# Designing an antibody against DNA polymerase III subunit chi

The target is the chi subunit of DNA polymerase III from Pseudomonadota, part of the bacterial DNA replication machinery. The binder, an antibody Fv, sits where a helix meets neighboring strands.

Target sequence: MTQVDFYILDDKARINRYSLACRLTEKIYHQGRRVFIHTVSADEARHMERLLWTFRQGSFIPHGLLGSADATTTPVIIGSSGDAGEEQDVLINLAPEVPNFFSRFSRVAELIDREPEVKRSGRERFRFYRNRGYPMNTHNIDL

Starting design: VH: QVQLVQSGAEVKKPGASVKVSCKASGYTITDNDIHWVRQAPGQGLEWMGEIDPEKGTTNYNEKFKSRVTMTRDTSTSTVYMELSSLRSEDTAVYYCARLGFDPADSLWGQGTTVTVSS VL: DIQMTQSPSSLSASVGDRVTITCRASQGINNMLAWYQQKPGKAPKLLIYSNSKLQTGVPSRFSGSGSGTDFTFTISSLQPEDIATYYCQQYGSSVVTFGQGTKLEIK

Modelled complex:
């Protein structure tokens, strides 16, 4: 059953949810796992693609956009549609709603920063998983 | 500073209603759900329900569902809890609070004493 | 509703003692458990959330542990200012419930 982890940046955090996504992706990639990053828009997906190249000097995480990247050689895929291709390992959700395909993933990481709209949609996403009985953990981050 | 400020103490007769207010100061009331918790003298904490102040949607404890109404006024950053058909066992301190999935946002009002006596 | 059974209902201990309070949930709550301290005439104060995570500004002598349905709150070295009533609370379902409380006194 899908494991759900909420990552909540407090009001003192110096990073945002996009930077947190990069840090989590790096950690998960080094554990030998695949990551699908779900964004609300194509612009946000391109932002993440660029940010993964630049967030840490010397970082080398093979990644690409859904539909452009060869999944057999690319462990980190970024998408903004209602589709995650063949991905089923770790989902990082940056969108305001829970994607319909979430349940085929082994793990979902839900990222919340201090933007009021993100906090509000995060409460709705939290209730969604809780009311359905998914195993959940919450992580408060003050980076 | 960030706080929840509640209305003052009330004395009521059985069968009456009480409406307690809870005003957010230093933050926007729609940022968090507001819960209501009561505590009878010498007793523990009892959850009554919650309201999403942005949408106005509520979730009540079944024990109170027939007698409780929670509302909000976002223009004044205030939520309300109204309890009708009061009984002596409704004598308690009533708290509004931010509870919920982000405990780092935990915040409690000062409490409102409601006394129901004939 | 998820029932929270807290024990003991009261206890008395000396300054410097290790204090343990337990809380049992009637069903699994995904570690969505909080511990509150309440002093007379005041609102509850959050100490521990997510079972084992310390709220900002809370002294490190307070801790939480356990899993599944059985949870433990510990004060490693009791201080005079720790006189209070302590409550566990679950938020793992749409209906919030509290334990009955534990009144802690200093000998």
């Amino acid at each position: 059953m899908t494991q759900v982890d909420f990552y909540i940046l407090d009001d003192k955090a110096r990073i945002n949810r996009y930077s947190l996504a990069c840090r989590l992706t790096e950690k998960i990639y080094h554990q030998g796992r695949r990551v699908f990053i779900h964004t609300v828009s194509a612009d946000e997906a391109r932002h993440m693609e660029r940010l993964l190249w630049t967030f840490r000097q010397g970082s080398f995480i093979p990644h690409g956009l859904l539909g452009s990247a060869d999944a057999t050689t690319t462990p980190v895929i970024i998408g903004s549609s209602g589709d995650a291709g063949e991905e089923q390992d770790v989902l990082i959700n940056l969108a305001p709603e829970v994607p319909n395909f979430f349940s085929r993933f082994s793990r979902v990481a839900e990222l919340i920063d201090r933007e009021p709209e993100v906090k509000r949609s995060g409460r709705e996403r939290f209730r969604f998983y809780r009311n359905r009985g998914y195993p959940m953990n919450t992580h408060n981050i003050d980076l | 500073q960030v706080q929840l400020v509640q209305s003052g103490a009330e004395v009521k007769k059985p069968g009456a209603s009480v409406k307690v207010s809870c005003k957010a100061s230093g933050y926007t009331i729609t940022d968090n759900d507001i819960h209501w918790v009561r505590q009878a003298p010498g007793q523990g904490l009892e959850w009554m329900g919650e309201i999403d102040p942005e949408k106005g949607t509520t979730n009540y404890n079944e024990k109170f569902k027939s007698r409780v109404t929670m509302t909000r006024d976002t223009s004044t950053s205030t939520v309300y809890m109204e309890l009708s058909s009061l009984r002596s066992e409704d004598t308690a301190v009533y708290y509004c609070a931010r509870l919920g999935f982000d405990p780092a946002d935990s915040l409690w009002g000062q409490g409102t004493t409601v006394t129901v006596s004939s | 509703d998820i029932q929270m059974t807290q024990s003991p209902s009261s206890l008395s201990a000396s300054v410097g003692d290790r204090v343990t309070i337990t809380c049992r949930a009637s069903q699994g709550i995904n570690n969505m458990l909080a511990w509150y301290q309440q002093k007379p005439g005041k609102a509850p104060k959050l100490l521990i959330y997510s079972n084992s995570k310390l709220q900002t500004g809370v002294p490190s002598r307070f801790s939480g542990s356990g899993s599944g349905t059985d949870f433990t709150f510990t004060i490693s070295s009791l201080q005079p200012e720790d006189i209070a009533t302590y409550y566990c609370q679950q938020y793992g379902s749409s209906v919030v419930t509290f334990g009955q409380g534990t009144k802690l006194e200093i000998k």

The target's helix carries the basic residues K119, R120, R123, R127 and R130. Beside it, F6, I8, I112 and F126 form a hydrophobic patch, bordered by a strand running from M136 to N140. Numbering is sequential along each chain, and antibody residues are marked heavy-chain or light-chain. All structures and binding effects here are model predictions, so experiments might show something different.

## 1. Heavy-chain D105K

In the starting design, heavy-chain D105 in CDR-H3 forms a salt bridge with target K119. Reversing its charge is predicted to strengthen binding greatly, and this variant becomes the working design.

The lysine pairs with target D11, while light-chain N31 gains contact with target N137. The new salt bridge and accompanying adjustment apparently outweigh having a like charge near K119.

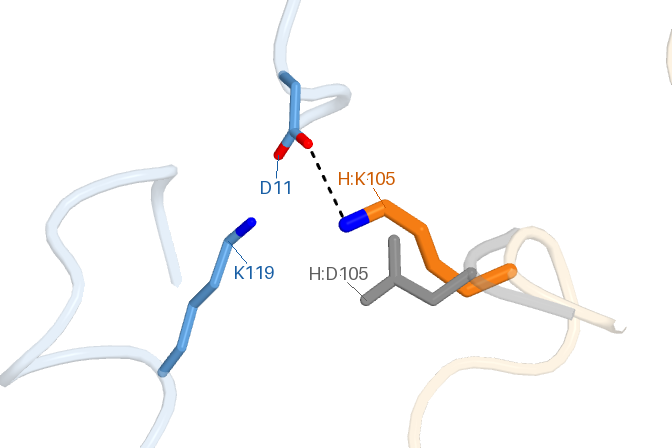
Heavy-chain D105K with target D11 and K119, showing the old side chain in gray, the new one in orange and target residues in blue. The close-ups each come from a single predicted structure, whose polar contacts are dashed; the description keeps to bonds found in a majority of the models.

## 2. Heavy-chain F101Y

Heavy-chain F101 in CDR-H3 nestles against target F6, I8, I112, G122, R123 and F126. Adding a hydroxyl is predicted to weaken binding, so phenylalanine stays.

Tyrosine hydrogen-bonds to the target K119 backbone but loses F6 and I112, and heavy-chain E50 loses its salt bridge to target R130. The polar tip probably draws the ring away from the hydrophobic patch.

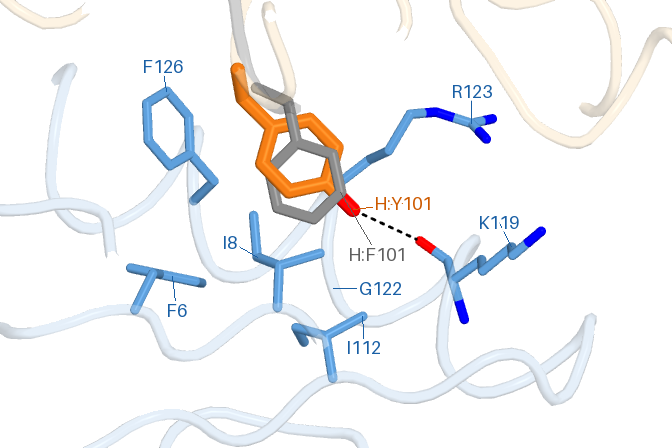
Heavy-chain F101Y among target F6, I8, I112, K119 and F126.

## 3. Heavy-chain T30Y and D33Y, light-chain K53D

In CDR-H1, heavy-chain T30 makes a backbone hydrogen bond to target R123, and D33 forms salt bridges with R123 and R127. Light-chain K53 in CDR-L2 only grazes target N140. Together the substitutions are predicted to weaken binding sharply, and none is kept.

Heavy-chain Y30 has no stable contact, and light-chain D53 remains peripheral. Heavy-chain Y33 lies against both arginines and hydrogen-bonds to target E124, but cannot balance their charge. That is a plausible cost, though the three effects cannot be separated.

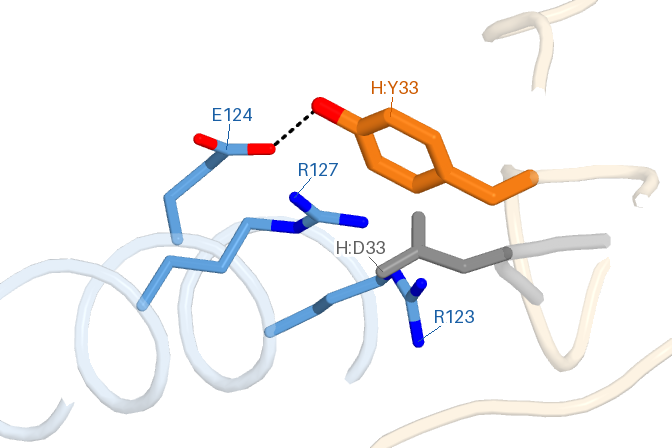
Heavy-chain D33Y with target R123, E124 and R127.

## 4. Light-chain K53R and V96Y

Light-chain K53 brushes target N140, while V96 in CDR-L3 has no steady partner. This pair is predicted to strengthen binding, and both substitutions enter the working design.

Light-chain R53 rests on N140, hydrogen-bonds to its backbone and forms a salt bridge with target D142. Light-chain Y96 both packs against and hydrogen-bonds to target R130. Each seems to supply reach and polar groups at an underused position, and either could account for the gain.

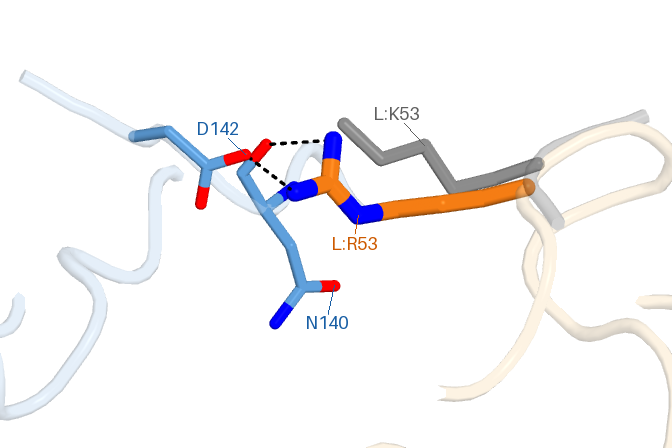
Light-chain K53R with target N140 and D142.

## 5. Heavy-chain K105L, light-chain R53K and Y96V

Heavy-chain K105 pairs with target D11, light-chain R53 engages N140 and D142, and light-chain Y96 holds R130. Replacing all three is predicted to weaken binding substantially, so the working design stands.

Heavy-chain L105 and light-chain V96 find no lasting partners, while light-chain K53 bonds to the target T138 backbone. Undoing variant 4 probably explains part of the drop, and losing the D11 salt bridge may explain the rest.

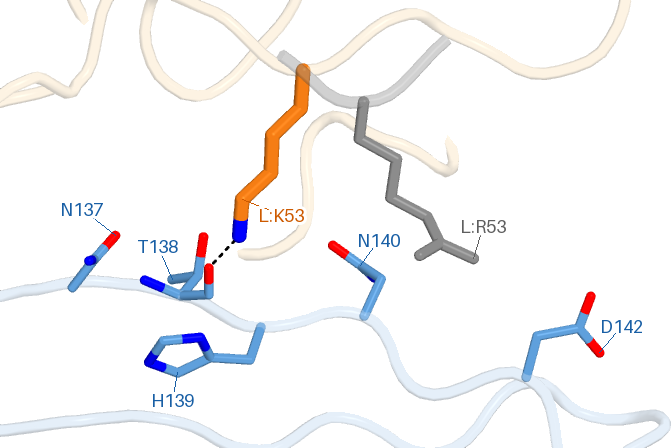
Light-chain R53K near target T138, N140 and D142.

## 6. Heavy-chain F101Y, light-chain I29T and N31T

Heavy-chain F101 currently contacts target I112, G122, R123 and F126. In CDR-L1, light-chain I29 skims target M136, and N31 hydrogen-bonds to N137 and the T138 backbone. The combination is predicted to weaken binding greatly and is discarded.

Tyrosine reaches target I8 but again misses I112. Light-chain T29 makes little contact, T31 shifts its bonds to target M136 and N137, and N30 loses its hydrogen bonds. A displaced CDR-L1 may compound the penalty already seen for tyrosine.

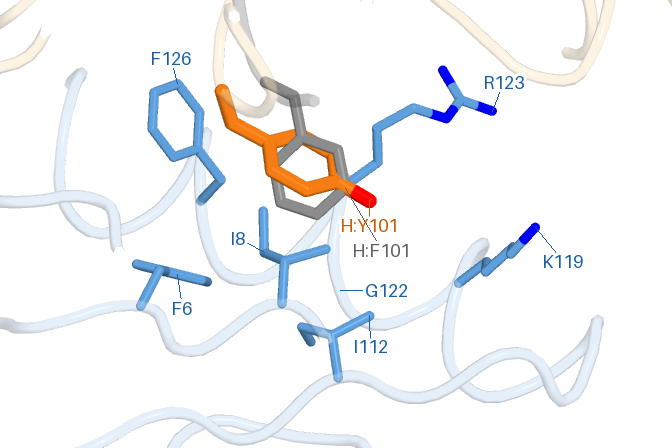
Heavy-chain F101Y with target I8, I112, R123 and F126.

## 7. Heavy-chain F101L, light-chain N30G and S94L

Heavy-chain F101 occupies the hydrophobic patch. Light-chain N30 hydrogen-bonds to target Q3 and the M136 backbone, and S94 in CDR-L3 rests on N131. These substitutions are predicted to strengthen binding, and all are carried forward.

Heavy-chain L101 contacts target F6, I8, I112 and F126, while light-chain L94 lies against R130. Light-chain G30 gives up the asparagine's bonds. Better nonpolar packing may more than repay that loss, although no substitution is tested alone.

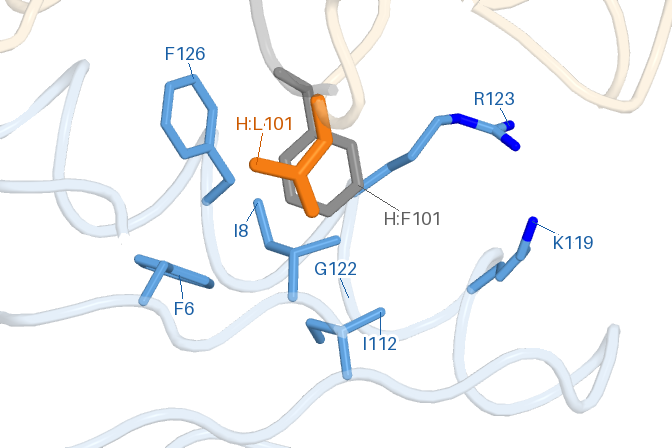
Heavy-chain F101L among target F6, I8, I112 and F126.

## 8. Light-chain G92S

Light-chain G92 in CDR-L3 makes only glancing contact with target R130 and M136. Serine is predicted to leave binding essentially unchanged and is not adopted here.

Its contacts are just as faint, suggesting room for a small side chain but no partner for the hydroxyl.

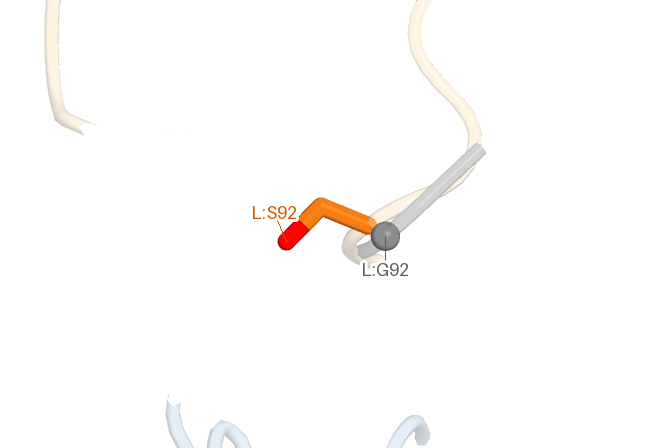
Light-chain G92S, with no target residue close enough to be drawn.

## 9. Light-chain M32T, S50Y and L94T

Light-chain M32 in CDR-L1 spans target F126, M136, N137 and T138. Light-chain S50 in CDR-L2 hydrogen-bonds to T138, and L94 leans on R130. The prediction is for much weaker binding, and the set is dropped.

Both threonines hardly reach the target. Light-chain Y50 packs against target I8, T138 and N140, but nearby R53 loses its hydrogen bond and salt bridge. The added ring seemingly cannot offset shortening two hydrophobic side chains.

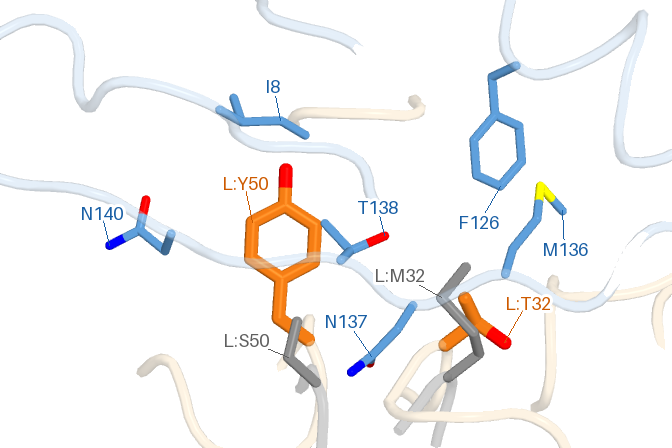
Light-chain M32T and S50Y with target I8, F126, M136, T138 and N140.

## 10. Heavy-chain N32H, light-chain N51A

Heavy-chain N32 in CDR-H1 just brushes target R123, and light-chain N51 in CDR-L2 has no regular contact. Predicted binding stays about the same, and both asparagines remain.

Histidine and alanine are no more engaged, so these positions probably contribute little directly.

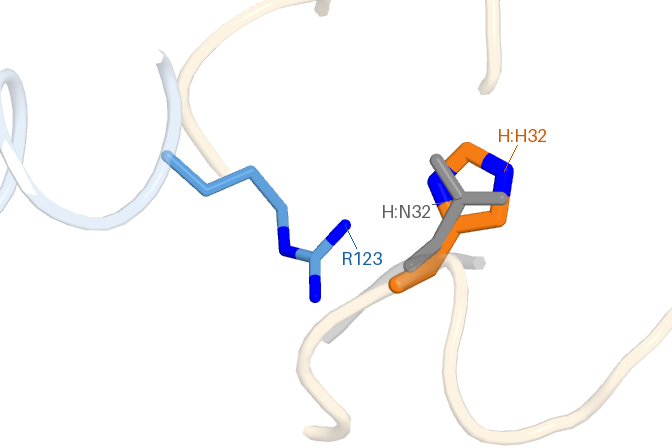
Heavy-chain N32H beside target R123.

## 11. Heavy-chain N32S, light-chain Y49D and R53Y

Heavy-chain N32 grazes target R123, and the framework residue light-chain Y49 grazes N140. Light-chain R53 bonds to the N140 backbone and pairs with D142. This variant is predicted to weaken binding and is set aside.

Heavy-chain S32 and light-chain D49 stay marginal. Light-chain Y53 still touches N140 but makes neither polar interaction. Removing a positive charge and adding a negative one near target D142 may be unfavorable.

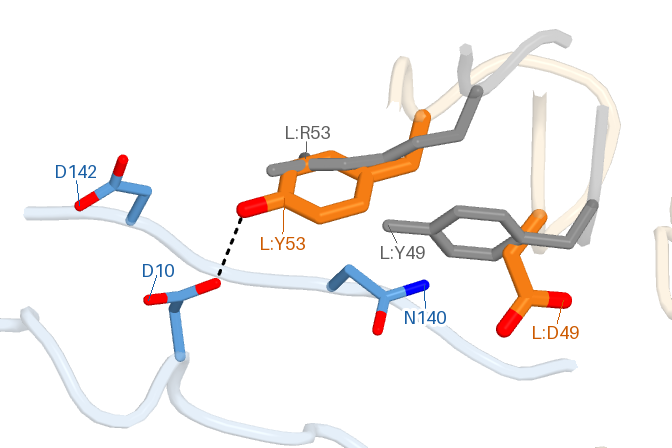
Light-chain R53Y and Y49D with target D10, N140 and D142.

## 12. Heavy-chain T30Q and P103D, light-chain S50D

Heavy-chain T30 bonds through its backbone to target R123, P103 in CDR-H3 has no steady contact, and light-chain S50 bonds to T138. The three changes are predicted to weaken binding markedly, leaving the working design as it is.

Light-chain D50 bonds to target T138 and N140, but heavy-chain Q30 loses the R123 bond and D103 finds no partner. Heavy-chain L101 also slips off target F6 and I112, perhaps because proline helped shape its loop.

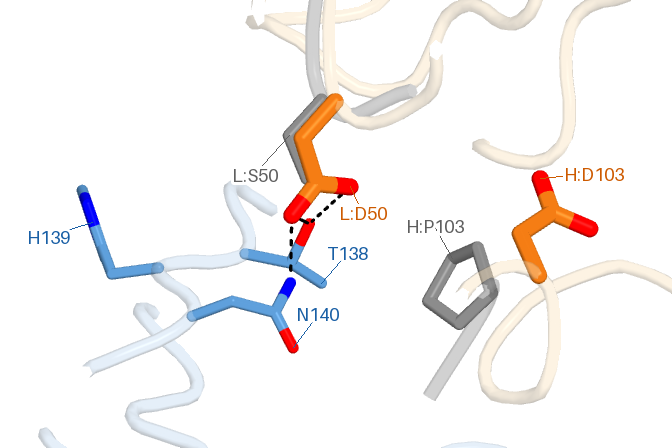
Light-chain S50D and heavy-chain P103D near target T138, H139 and N140.

## 13. Heavy-chain L99M, light-chain Y91L and G92S

Heavy-chain L99 in CDR-H3 has no stable target contact. In CDR-L3, light-chain Y91 skims target F126, R130 and T138, and G92 skims R130 and M136. The variant is predicted to strengthen binding and becomes the working design.

None of the new side chains engages the target firmly, so their own contacts do not explain the gain. However, heavy-chain L101 adds target G122 and R123, and D102 adds I8, suggesting that CDR-H3 settles better. Since G92S alone was neutral, the other two are likelier causes.

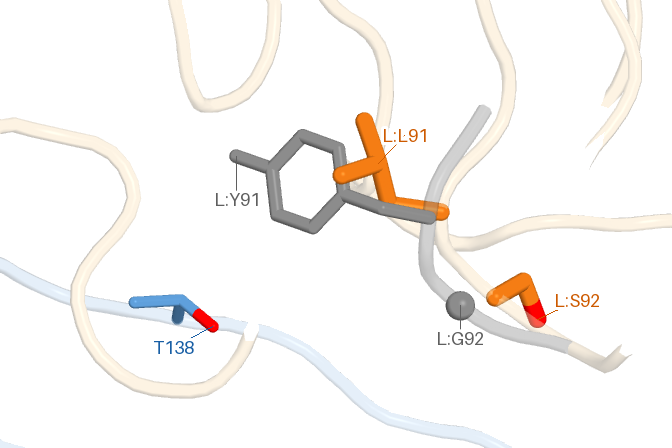
Light-chain G92S and Y91L near target T138.

## 14. Heavy-chain D31N and E50Q, light-chain L94V

Heavy-chain D31 in CDR-H1 makes a backbone hydrogen bond to target R123. Heavy-chain E50 in CDR-H2 forms a salt bridge with R130, which light-chain L94 also contacts. A large weakening of binding is predicted, and none of these is retained.

Heavy-chain N31 keeps the backbone bond, Q50 offers R130 only a hydrogen bond, and light-chain V94 scarcely reaches it. Losing both negative charge and packing beside the basic helix is the likely cost.

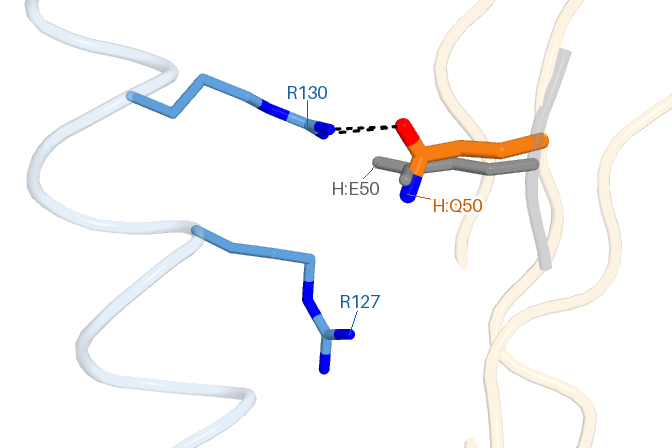
Heavy-chain E50Q with target R127 and R130.

## 15. Light-chain M32S and L94W

Light-chain M32 lies against target F126, M136 and N137, and L94 against R130. The pair is predicted to weaken binding greatly and is not kept.

Light-chain W94 contacts target R130 and N131, but S32 retains only a faint touch on M136, and heavy-chain L101 loses I112. As in variant 9, shortening the methionine looks costly, although both variants also change light-chain position 94.

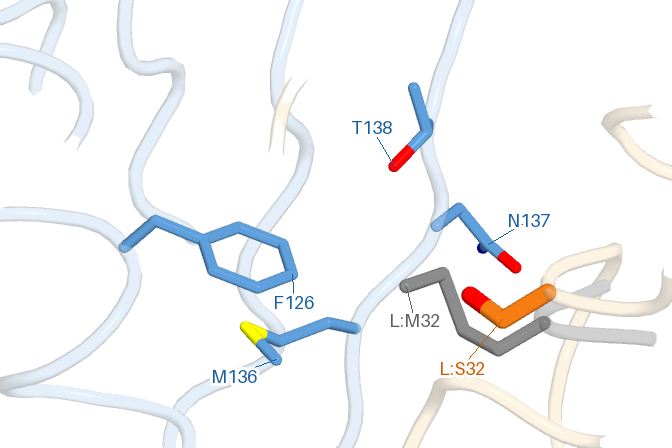
Light-chain M32S with target F126, M136, N137 and T138.

## The final design and what the target favors

The best design is variant 13, which is predicted to bind far more strongly than the start and has a confidently modelled interface. It carries heavy-chain L99M, F101L and D105K, with light-chain N30G, K53R, Y91L, G92S, S94L and V96Y.

Final design: VH: QVQLVQSGAEVKKPGASVKVSCKASGYTITDNDIHWVRQAPGQGLEWMGEIDPEKGTTNYNEKFKSRVTMTRDTSTSTVYMELSSLRSEDTAVYYCARMGLDPAKSLWGQGTTVTVSS VL: DIQMTQSPSSLSASVGDRVTITCRASQGIGNMLAWYQQKPGKAPKLLIYSNSRLQTGVPSRFSGSGSGTDFTFTISSLQPEDIATYYCQQLSSLVYTFGQGTKLEIK

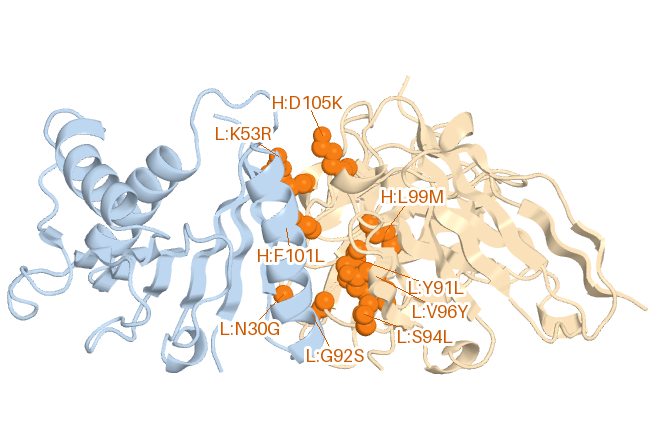
The final complex, with the target in pale blue, the binder in pale orange and side chains that differ from the start as orange spheres.

The predictions favor charges matched to local partners. Acidic heavy-chain D33, E50, D52 and E54 face the target's helical arginines, while heavy-chain K55 pairs with target E124 and K105 with D11. D105K is the only gain traced to a single substitution.

They also favor nonpolar packing, with leucine at heavy-chain 101 in the hydrophobic patch and a long side chain such as methionine at light-chain 32 against target F126 and M136. Light-chain L94 and Y96 flank target R130, while light-chain N31 and R53 hydrogen-bond along the strand from N137 to N140.

The clearest thing to avoid is tyrosine at heavy-chain 101. On the less certain evidence of combined substitutions, the predictions also disfavor neutralizing the acids that face the helix, shortening light-chain M32 or L94, and replacing light-chain R53 or heavy-chain P103.